The target was hemerythrin from Luteibacter.

Target sequence: MSETIFEALRESHAIQRSLMRKLMRSDPGEHRVELFTALRIELAAHEAAEERFLYVPMLMDDRGLHPSRDALADHHKMDDLVEELQTVNHAGRKWTANLSKLSEELHEHLREEERSFFQLGGKILTDRQKTGLAKKYRKEYIAMHKKLASE

Starting minibinder: DDDDDDKELLAILLRLLKVVISAIEAGVDDEAFTGAVAVIRELASARQAEKIIERLEEAKEEHEGNERVVKKLEELIELFKEDAEERRRRRRR

Structure prediction before any mutation:
């Protein structure tokens, strides 16, 4: 069976976890800025493609409505934290506190998706949808990554 | 209806609108575009439709000079204006 949307999403989840771990351990300086930029781009590209090709299909089913609204609210909270981090000195205590909060939100969100939301998606989506949506997700994810890297 | 629920729903609707705008920019009319528009129309109140229209007007300004994108955004603005007026009439009963 071809790659499913859940397998494609888990690949990005692994990248997000790896970048967050490195960022949490980083010292102030150029490397911290590079890690934060990489995480910001990864998260934004992942969210854009995931919302379009997983959350929207899930919202179309009564069983998916509330979990998808919760997942979108999580994305909103994480985006707010990322925006705050962009406006605060990365060497300061406020930045470190906000990063820790983002890390907590991210890990909880990824865990809930992998433990619960993806299982529900497996019941709602057909096998054809799972593999078709994976291809659309990857195309959108790659395009968003390229767009954000050029800004 | 509770204010907290309304604010959370608006945030969700605006994120779905971002999906719609991205599809218009790409010139794509796929299932995700159609689905996102349908969900927004189903769930948005008249007041929320006004906020959606505000965001679409901003998107028009951002894409000034791109006639194809502006035309699609104007079509959606008109659609949501009609939804907002219809919902206000229902609420007055």
């Amino acid at each position: 069976m071809s790659e499913t949307i859940f397998e494609a999403l888990r690949e990005s989840h692994a990248i997000q976890r790896s970048l967050m771990r490195k960022l949490m351990r980083s010292d102030p300086g150029e490397h911290r800025v590079e890690l934060f930029t990489a995480l910001r781009i990864e998260l934004a590209a992942h969210e854009a493609a995931e919302e379009r090709f997983l959350y929207v299909p899930m919202l179309m089913d009564d069983r998916g409505l509330h979990p998808s609204r919760d997942a979108l609210a999580d994305h909103h909270k994480m985006d707010d934290l990322v925006e705050e981090l962009q406006t605060v000195n990365h060497a300061g205590r406020k930045w470190t506190a906000n990063l820790s909060k983002l890390s907590e939100e991210l890990h909880e969100h990824l865990r809930e998706e992998e433990r619960s939301f993806f299982q529900l998606g497996g019941k709602i989506l057909t096998d054809r949808q799972k593999t078709g949506l994976a291809k659309k997700y990857r195309k959108e994810y790659i395009a968003m990554h390229k767009k954000l890297a050029s800004e | 209806d509770d204010d907290d629920d309304d604010k959370e729903l608006l945030a969700i609707l605006l994120r779905l609108l971002k999906v719609v705008i991205s599809a218009i920019e790409a010139g794509v009319d796929d299932e995700a575009f159609t689905g996102a528009v349908a969900v927004i129309r189903e769930l948005a109140s008249a007041r929320q439709a006004e906020k959606i229209i505000e965001r679409l007007e901003e998107a028009k300004e951002e894409h000034e000079g791109n006639e194809r994108v502006v035309k699609k955004l104007e079509e959606l603005i008109e659609l949501f204006k009609e939804d907002a007026e219809e919902r206000r009439r229902r609420r007055r009963r």

All structures and binding outcomes described here were predicted by computer, and none was measured.

Trial 1 changed binder Leu9 to Tyr and Arg15 to Pro, and the predicted effect on binding was highly unfavorable. In the starting design, Arg15 on helix 1 formed salt bridges with target Glu47, Glu51 and Asp79 and lay against target Leu72, His75 and His76, while Leu9 only grazed target Arg69. The variant could not be placed on the target with confidence. Proline has no charge to offer an acidic patch and tends to break a helix, making it the likelier cause, though the substitutions were not tested apart. The starting design remained the baseline.

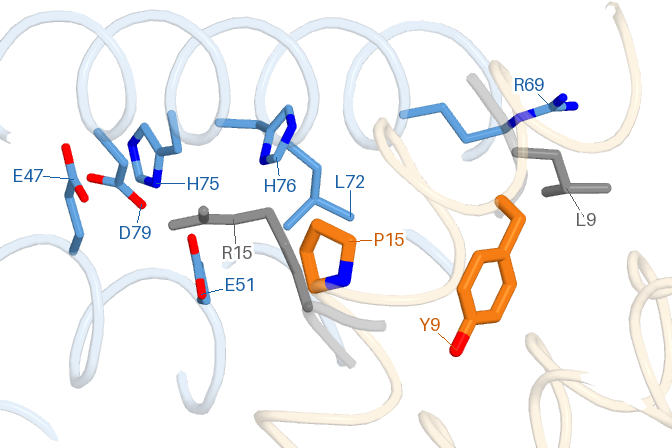
Binder Arg15 to Pro and Leu9 to Tyr, with old side chains in gray, new ones in orange, and target residues including Glu47, Glu51, Arg69 and Asp79 in blue. Here and below, any dashes link polar atoms that lie close in one sampled model; the text counts only contacts that most of the models share.

In trial 2, as a result of binder Val28 to Glu, predicted affinity increased sharply. Position 28 lies in the loop after helix 1, where valine had made only marginal contact with target Arg52. Glutamate both rested against that arginine and formed a salt bridge with it. The gain belonged to this substitution alone, and probably came from bringing a negative charge within reach of the target's positive one. The Glu28 variant became the baseline.

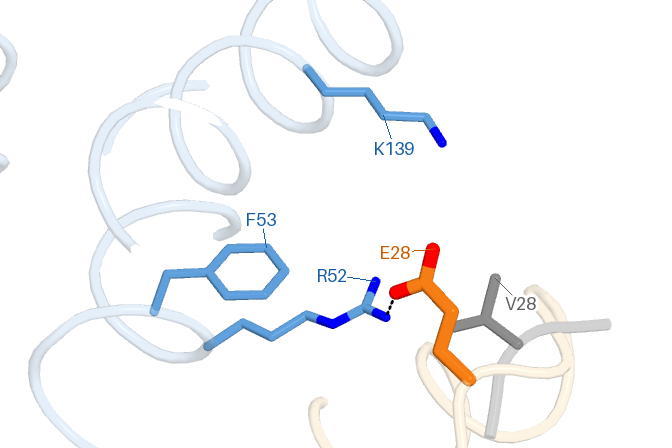
Binder Val28 to Glu, near target Arg52, Phe53 and Lys139.

Trial 3 combined binder Ile12 to Gln with Asp30 to Pro, and the variant's modelled hold on the target was much weaker. In the baseline, Ile12 on helix 1 nestled against target Arg69, Leu72 and Ala73, and Asp30 in the loop just brushed target Lys136. No reliable binding arrangement emerged for the variant. A polar glutamine may have been a poor fit for the largely nonpolar surface under Ile12, and proline may have restricted the loop that carried Glu28. Neither substitution was kept.

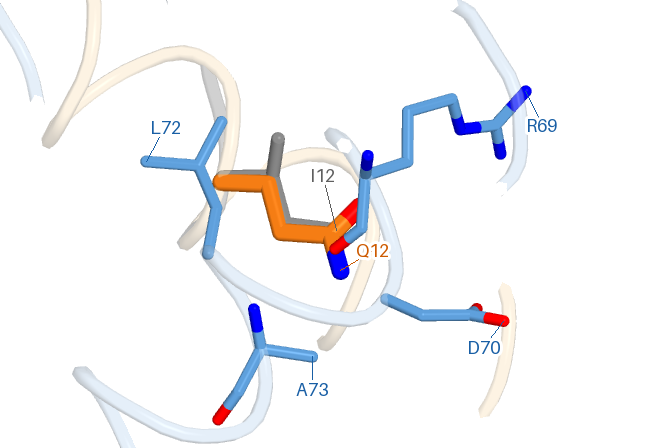
Binder Ile12 to Gln, overlaid on the earlier design's pose, with target Arg69, Asp70, Leu72 and Ala73.

In trial 4, binder Glu28 to Lys together with Glu31 to Leu appeared to compromise predicted binding severely. Glu28 had been paired with target Arg52, whereas Glu31 on helix 2 made only glancing contact with target Met60. The variant's position on the target was uncertain. Lysine would put a positive charge beside the arginine, plausibly turning attraction into repulsion, although Leu31 may also have contributed. The baseline stayed as it was.

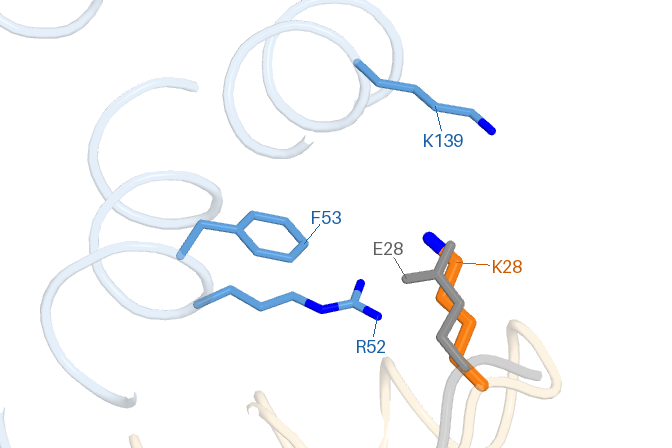
Binder Glu28 to Lys, with target Arg52, Phe53 and Lys139.

Following binder Ala11 to Ser in trial 5, computed affinity decreased relative to the baseline. Both side chains sat against target His76 from helix 1, so the contacts did not explain the loss. Serine is more polar than alanine and less inclined to form a helix, and either property could have mattered. Ala11 was retained.

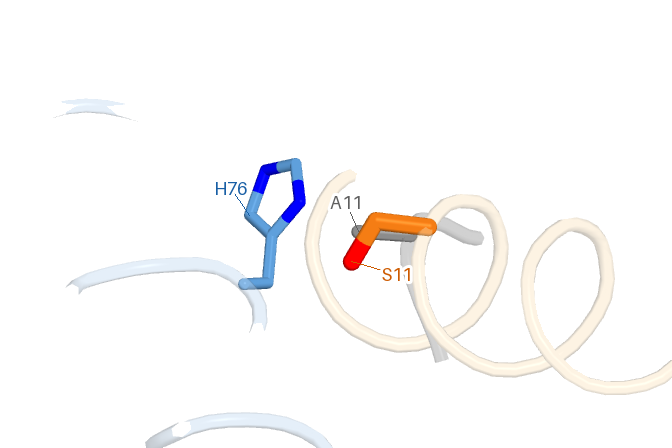
Binder Ala11 to Ser, beside target His76.

Trial 6 changed binder Glu28 to Asp and Glu58 to Ala, with essentially no predicted effect on binding. The shorter aspartate no longer packed against target Arg52 but preserved the salt bridge. Position 58 on helix 3 had no lasting contact with the target in either form. This suggested that the negative charge at position 28 mattered more than the length of the side chain. The baseline kept both glutamates.

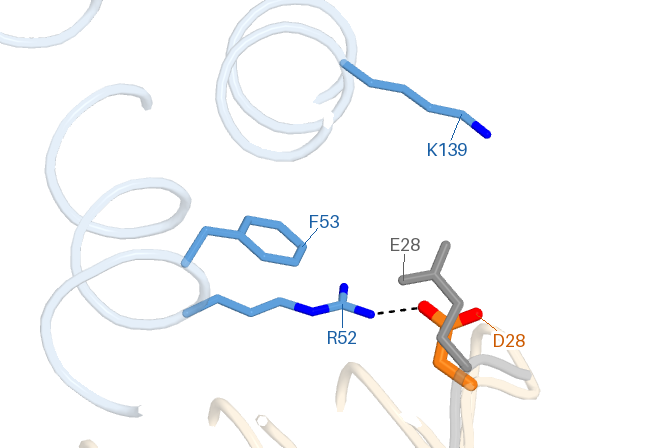
Binder Glu28 to Asp, with target Arg52, Phe53 and Lys139.

In trial 7, as a result of binder Arg15 to Leu and Glu28 to Ser, predicted affinity fell steeply. The variant had no dependable pose. Leucine might supply some of the arginine's nonpolar packing, but it cannot pair with target Glu47, Glu51 or Asp79, and serine cannot form a salt bridge with target Arg52. Both charged anchors were removed at once, so their shares of the loss were unknown. The variant was dropped.

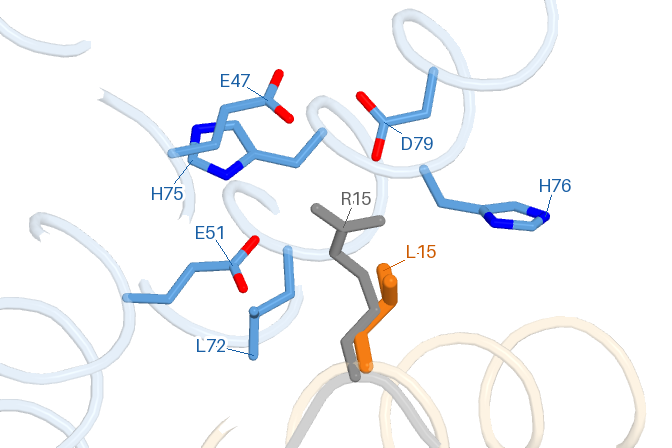
Binder Arg15 to Leu, overlaid on the earlier design's pose, among target Glu47, Glu51, Leu72, His75, His76 and Asp79.

Trial 8 paired binder Arg15 to Gln with Ala26 to Ile, and the modelled grip on the target was far weaker. Ala26, at the end of helix 1, had made no consistent target contact, and the variant could not be confidently positioned. Glutamine can donate hydrogen bonds, but it is neutral and shorter than arginine. The result suggested that polarity alone did not satisfy the target's acidic patch, though an effect of the bulkier Ile26 could not be excluded. The baseline was unchanged.

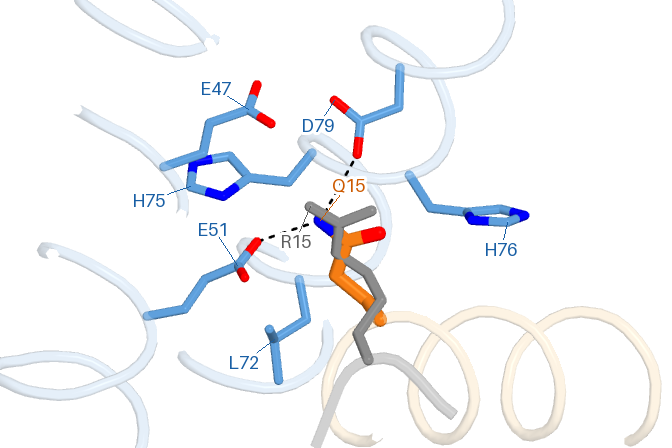
Binder Arg15 to Gln, with target Glu47, Glu51, Leu72, His75, His76 and Asp79.

In trial 9, binder Val19 to Trp with Glu31 to Tyr appeared to reduce predicted binding greatly. Val19, one turn along helix 1 from Arg15, had fitted against target Glu51 and Arg52, while Glu31 sat at the fringe of target Met60. The prediction gave no trustworthy complex for the variant. Tryptophan may have been too large for the space that valine filled, holding the helix away from the target, but the tyrosine was not tested separately. Neither was carried forward.

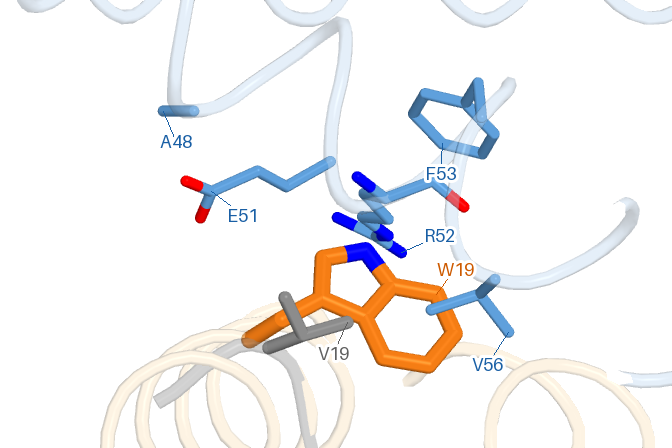
Binder Val19 to Trp, overlaid on the earlier design's pose, with target Ala48, Glu51, Arg52, Phe53 and Val56.

Following binder Ser22 to Arg and Ala26 to Arg in trial 10, computed affinity rose far above that of the baseline. Neither of the small original residues on helix 1 had engaged the target steadily. Arg22 now lay against target Met144, and Arg26 formed a salt bridge with target Glu140, although it also came close to the like charge of target Arg52. The long side chains apparently extended the interface enough to outweigh any repulsion. The pair shared the credit, and both entered the baseline.

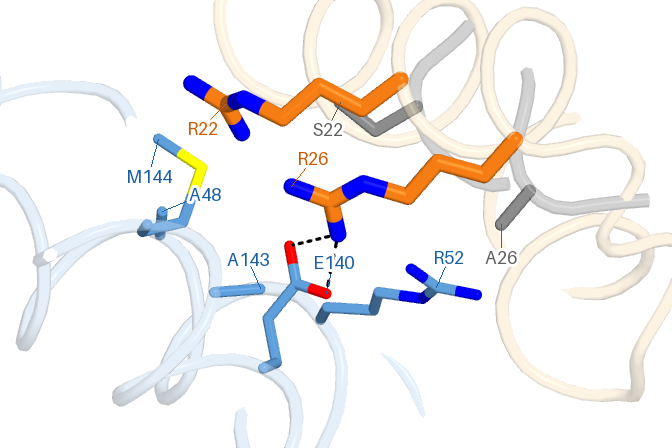
Binder Ser22 to Arg and Ala26 to Arg, with target Ala48, Arg52, Glu140, Ala143 and Met144.

Trial 11 changed binder Arg15 to Met and Arg22 to Tyr, which was predicted to be strongly unfavorable. No well-defined pose was found. Methionine is long and flexible like arginine, but has no charge for target Glu47, Glu51 and Asp79, and the rigid tyrosine ring may not have reproduced the fit of Arg22 against target Met144. The lost charge at position 15 was a likely contributor, as in the earlier variants there. Both arginines stayed in the baseline.

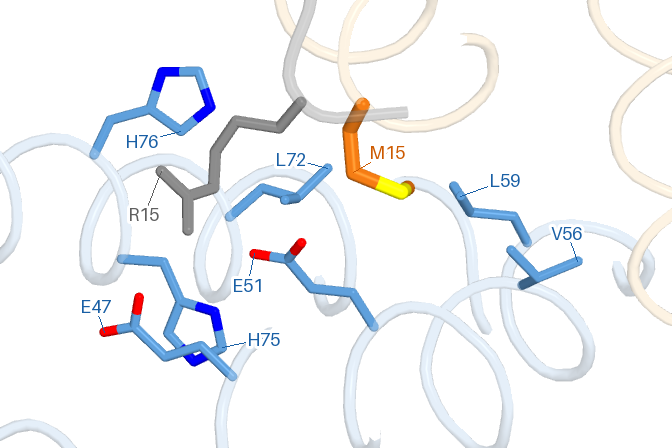
Binder Arg15 to Met, with target residues including Glu47, Glu51, Leu72, His75 and His76.

In trial 12, as a result of binder Ala32 to Glu and Val69 to Ile, predicted affinity increased. Ala32 on helix 2 had touched target Arg52 and Phe53. Glutamate kept those contacts, reached on to target Pro57 and Leu133, and formed a salt bridge with target Lys136. Binder position 69, on helix 4, had no stable target contact before or after. Glu32 was therefore the more plausible source of the gain, though it was not isolated. Both substitutions joined the baseline.

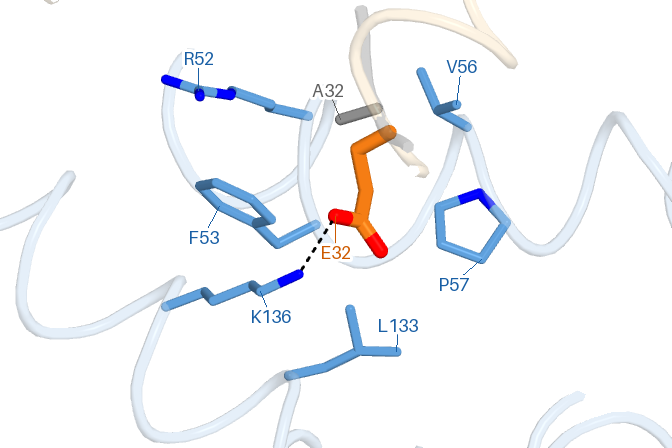
Binder Ala32 to Glu, with target Arg52, Phe53, Val56, Pro57, Leu133 and Lys136.

Trial 13 combined binder Asp2 to Asn with Arg47 to Lys, and the modelled hold on the target was about the same. Position 2, at the start of helix 1, and position 47, on helix 3, had no persistent target contact with either the old or the new residues. Conservative changes outside the interface would be expected to matter little. They were not adopted.

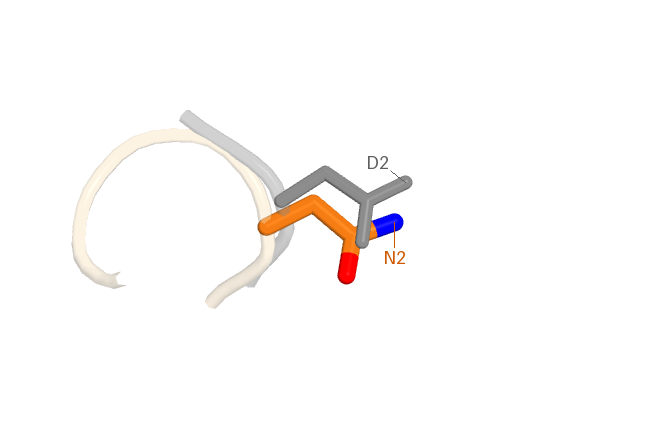
Binder Asp2 to Asn, with no target residue near enough to be drawn.

In trial 14, binder Phe33 to Glu with Leu56 to Ala appeared to weaken predicted binding substantially. Neither position 33 on helix 2 nor position 56 on helix 3 made steady contact with the target, before or after, so interface contacts offered no explanation. Large hydrophobic residues often hold a helical bundle together, and replacing them with a charged residue and a small one may have disturbed the fold that presented the binding surface. The baseline was retained.

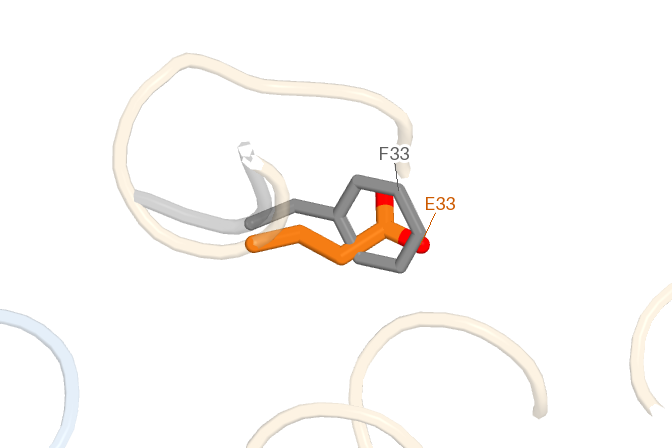
Binder Phe33 to Glu, with no target residue close enough to be shown.

Following binder Arg15 to Asn and Glu32 to Phe in trial 15, computed affinity dropped well below that of the baseline. Asn15 made a hydrogen bond to the backbone of target Leu72, but the arginine's salt bridges and packing were gone. Phe32 covered much the same surface as the glutamate, touching target Lys136 without a salt bridge. Elsewhere, binder Ala36 lost contact with target Val56, and binder Glu28 was no longer near the like charge of target Glu140. The added ring and hydrogen bond apparently could not make up for the missing charge pairs. The variant was set aside.

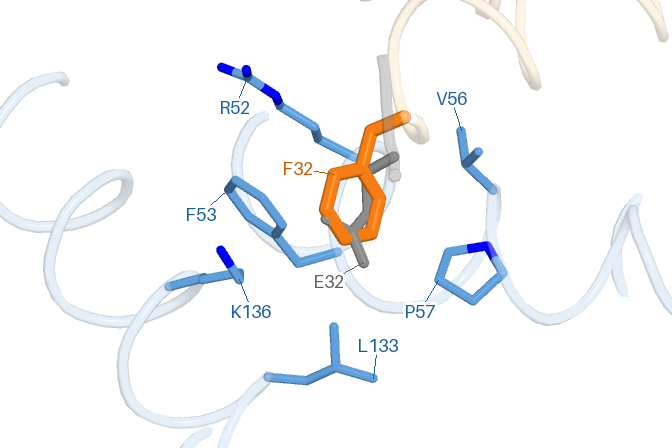
Binder Glu32 to Phe, with target Arg52, Phe53, Val56, Pro57, Leu133 and Lys136.

The best design overall came from trial 12 and carried Ser22 to Arg, Ala26 to Arg, Val28 to Glu, Ala32 to Glu and Val69 to Ile. It had a confidently modelled interface and was predicted to bind far better than the starting design.

Final sequence: DDDDDDKELLAILLRLLKVVIRAIERGEDDEEFTGAVAVIRELASARQAEKIIERLEEAKEEHEGNERIVKKLEELIELFKEDAEERRRRRRR

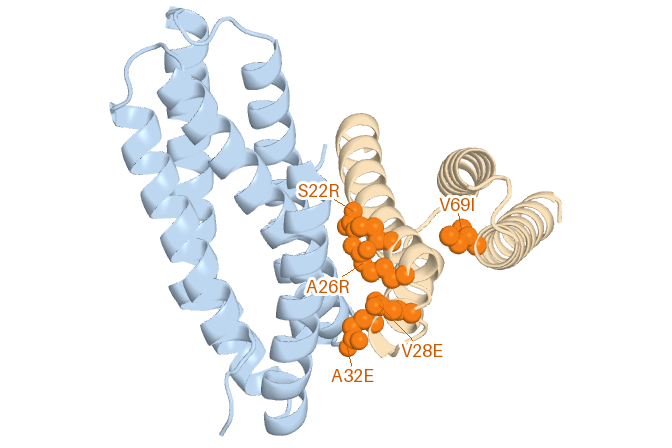
The whole final complex, with the target in pale blue, the binder in pale orange and the side chains that differ from the start as orange spheres.

Against this target, the predictions favored complementary charges surrounded by close packing. Binder Arg15 met target Glu47, Glu51 and Asp79, and every variant lacking it fared much worse, although each carried a second substitution. An acidic residue at binder position 28, either Glu or Asp, suited target Arg52, which also paired with binder Asp30 in the final design. Long charged side chains widened the interface, with binder Arg22 on target Met144, binder Arg26 at target Glu140 and binder Glu32 at target Lys136.

For packing, the predictions favored keeping small or aliphatic residues at binder Ala11, Ile12 and Val19. Binder Leu16, Ala36 and Val39 also covered the hydrophobic patch around target Val56, Leu59 and Leu72, but were never varied. Serine at binder position 11 was disfavored on its own. Paired substitutions argued, less directly, against a neutral residue at 15, a positive charge at 28, a polar residue at 12, a bulky ring at 19, proline in helix 1 or the following loop, and the loss of the hydrophobic Phe33 and Leu56 from the binder.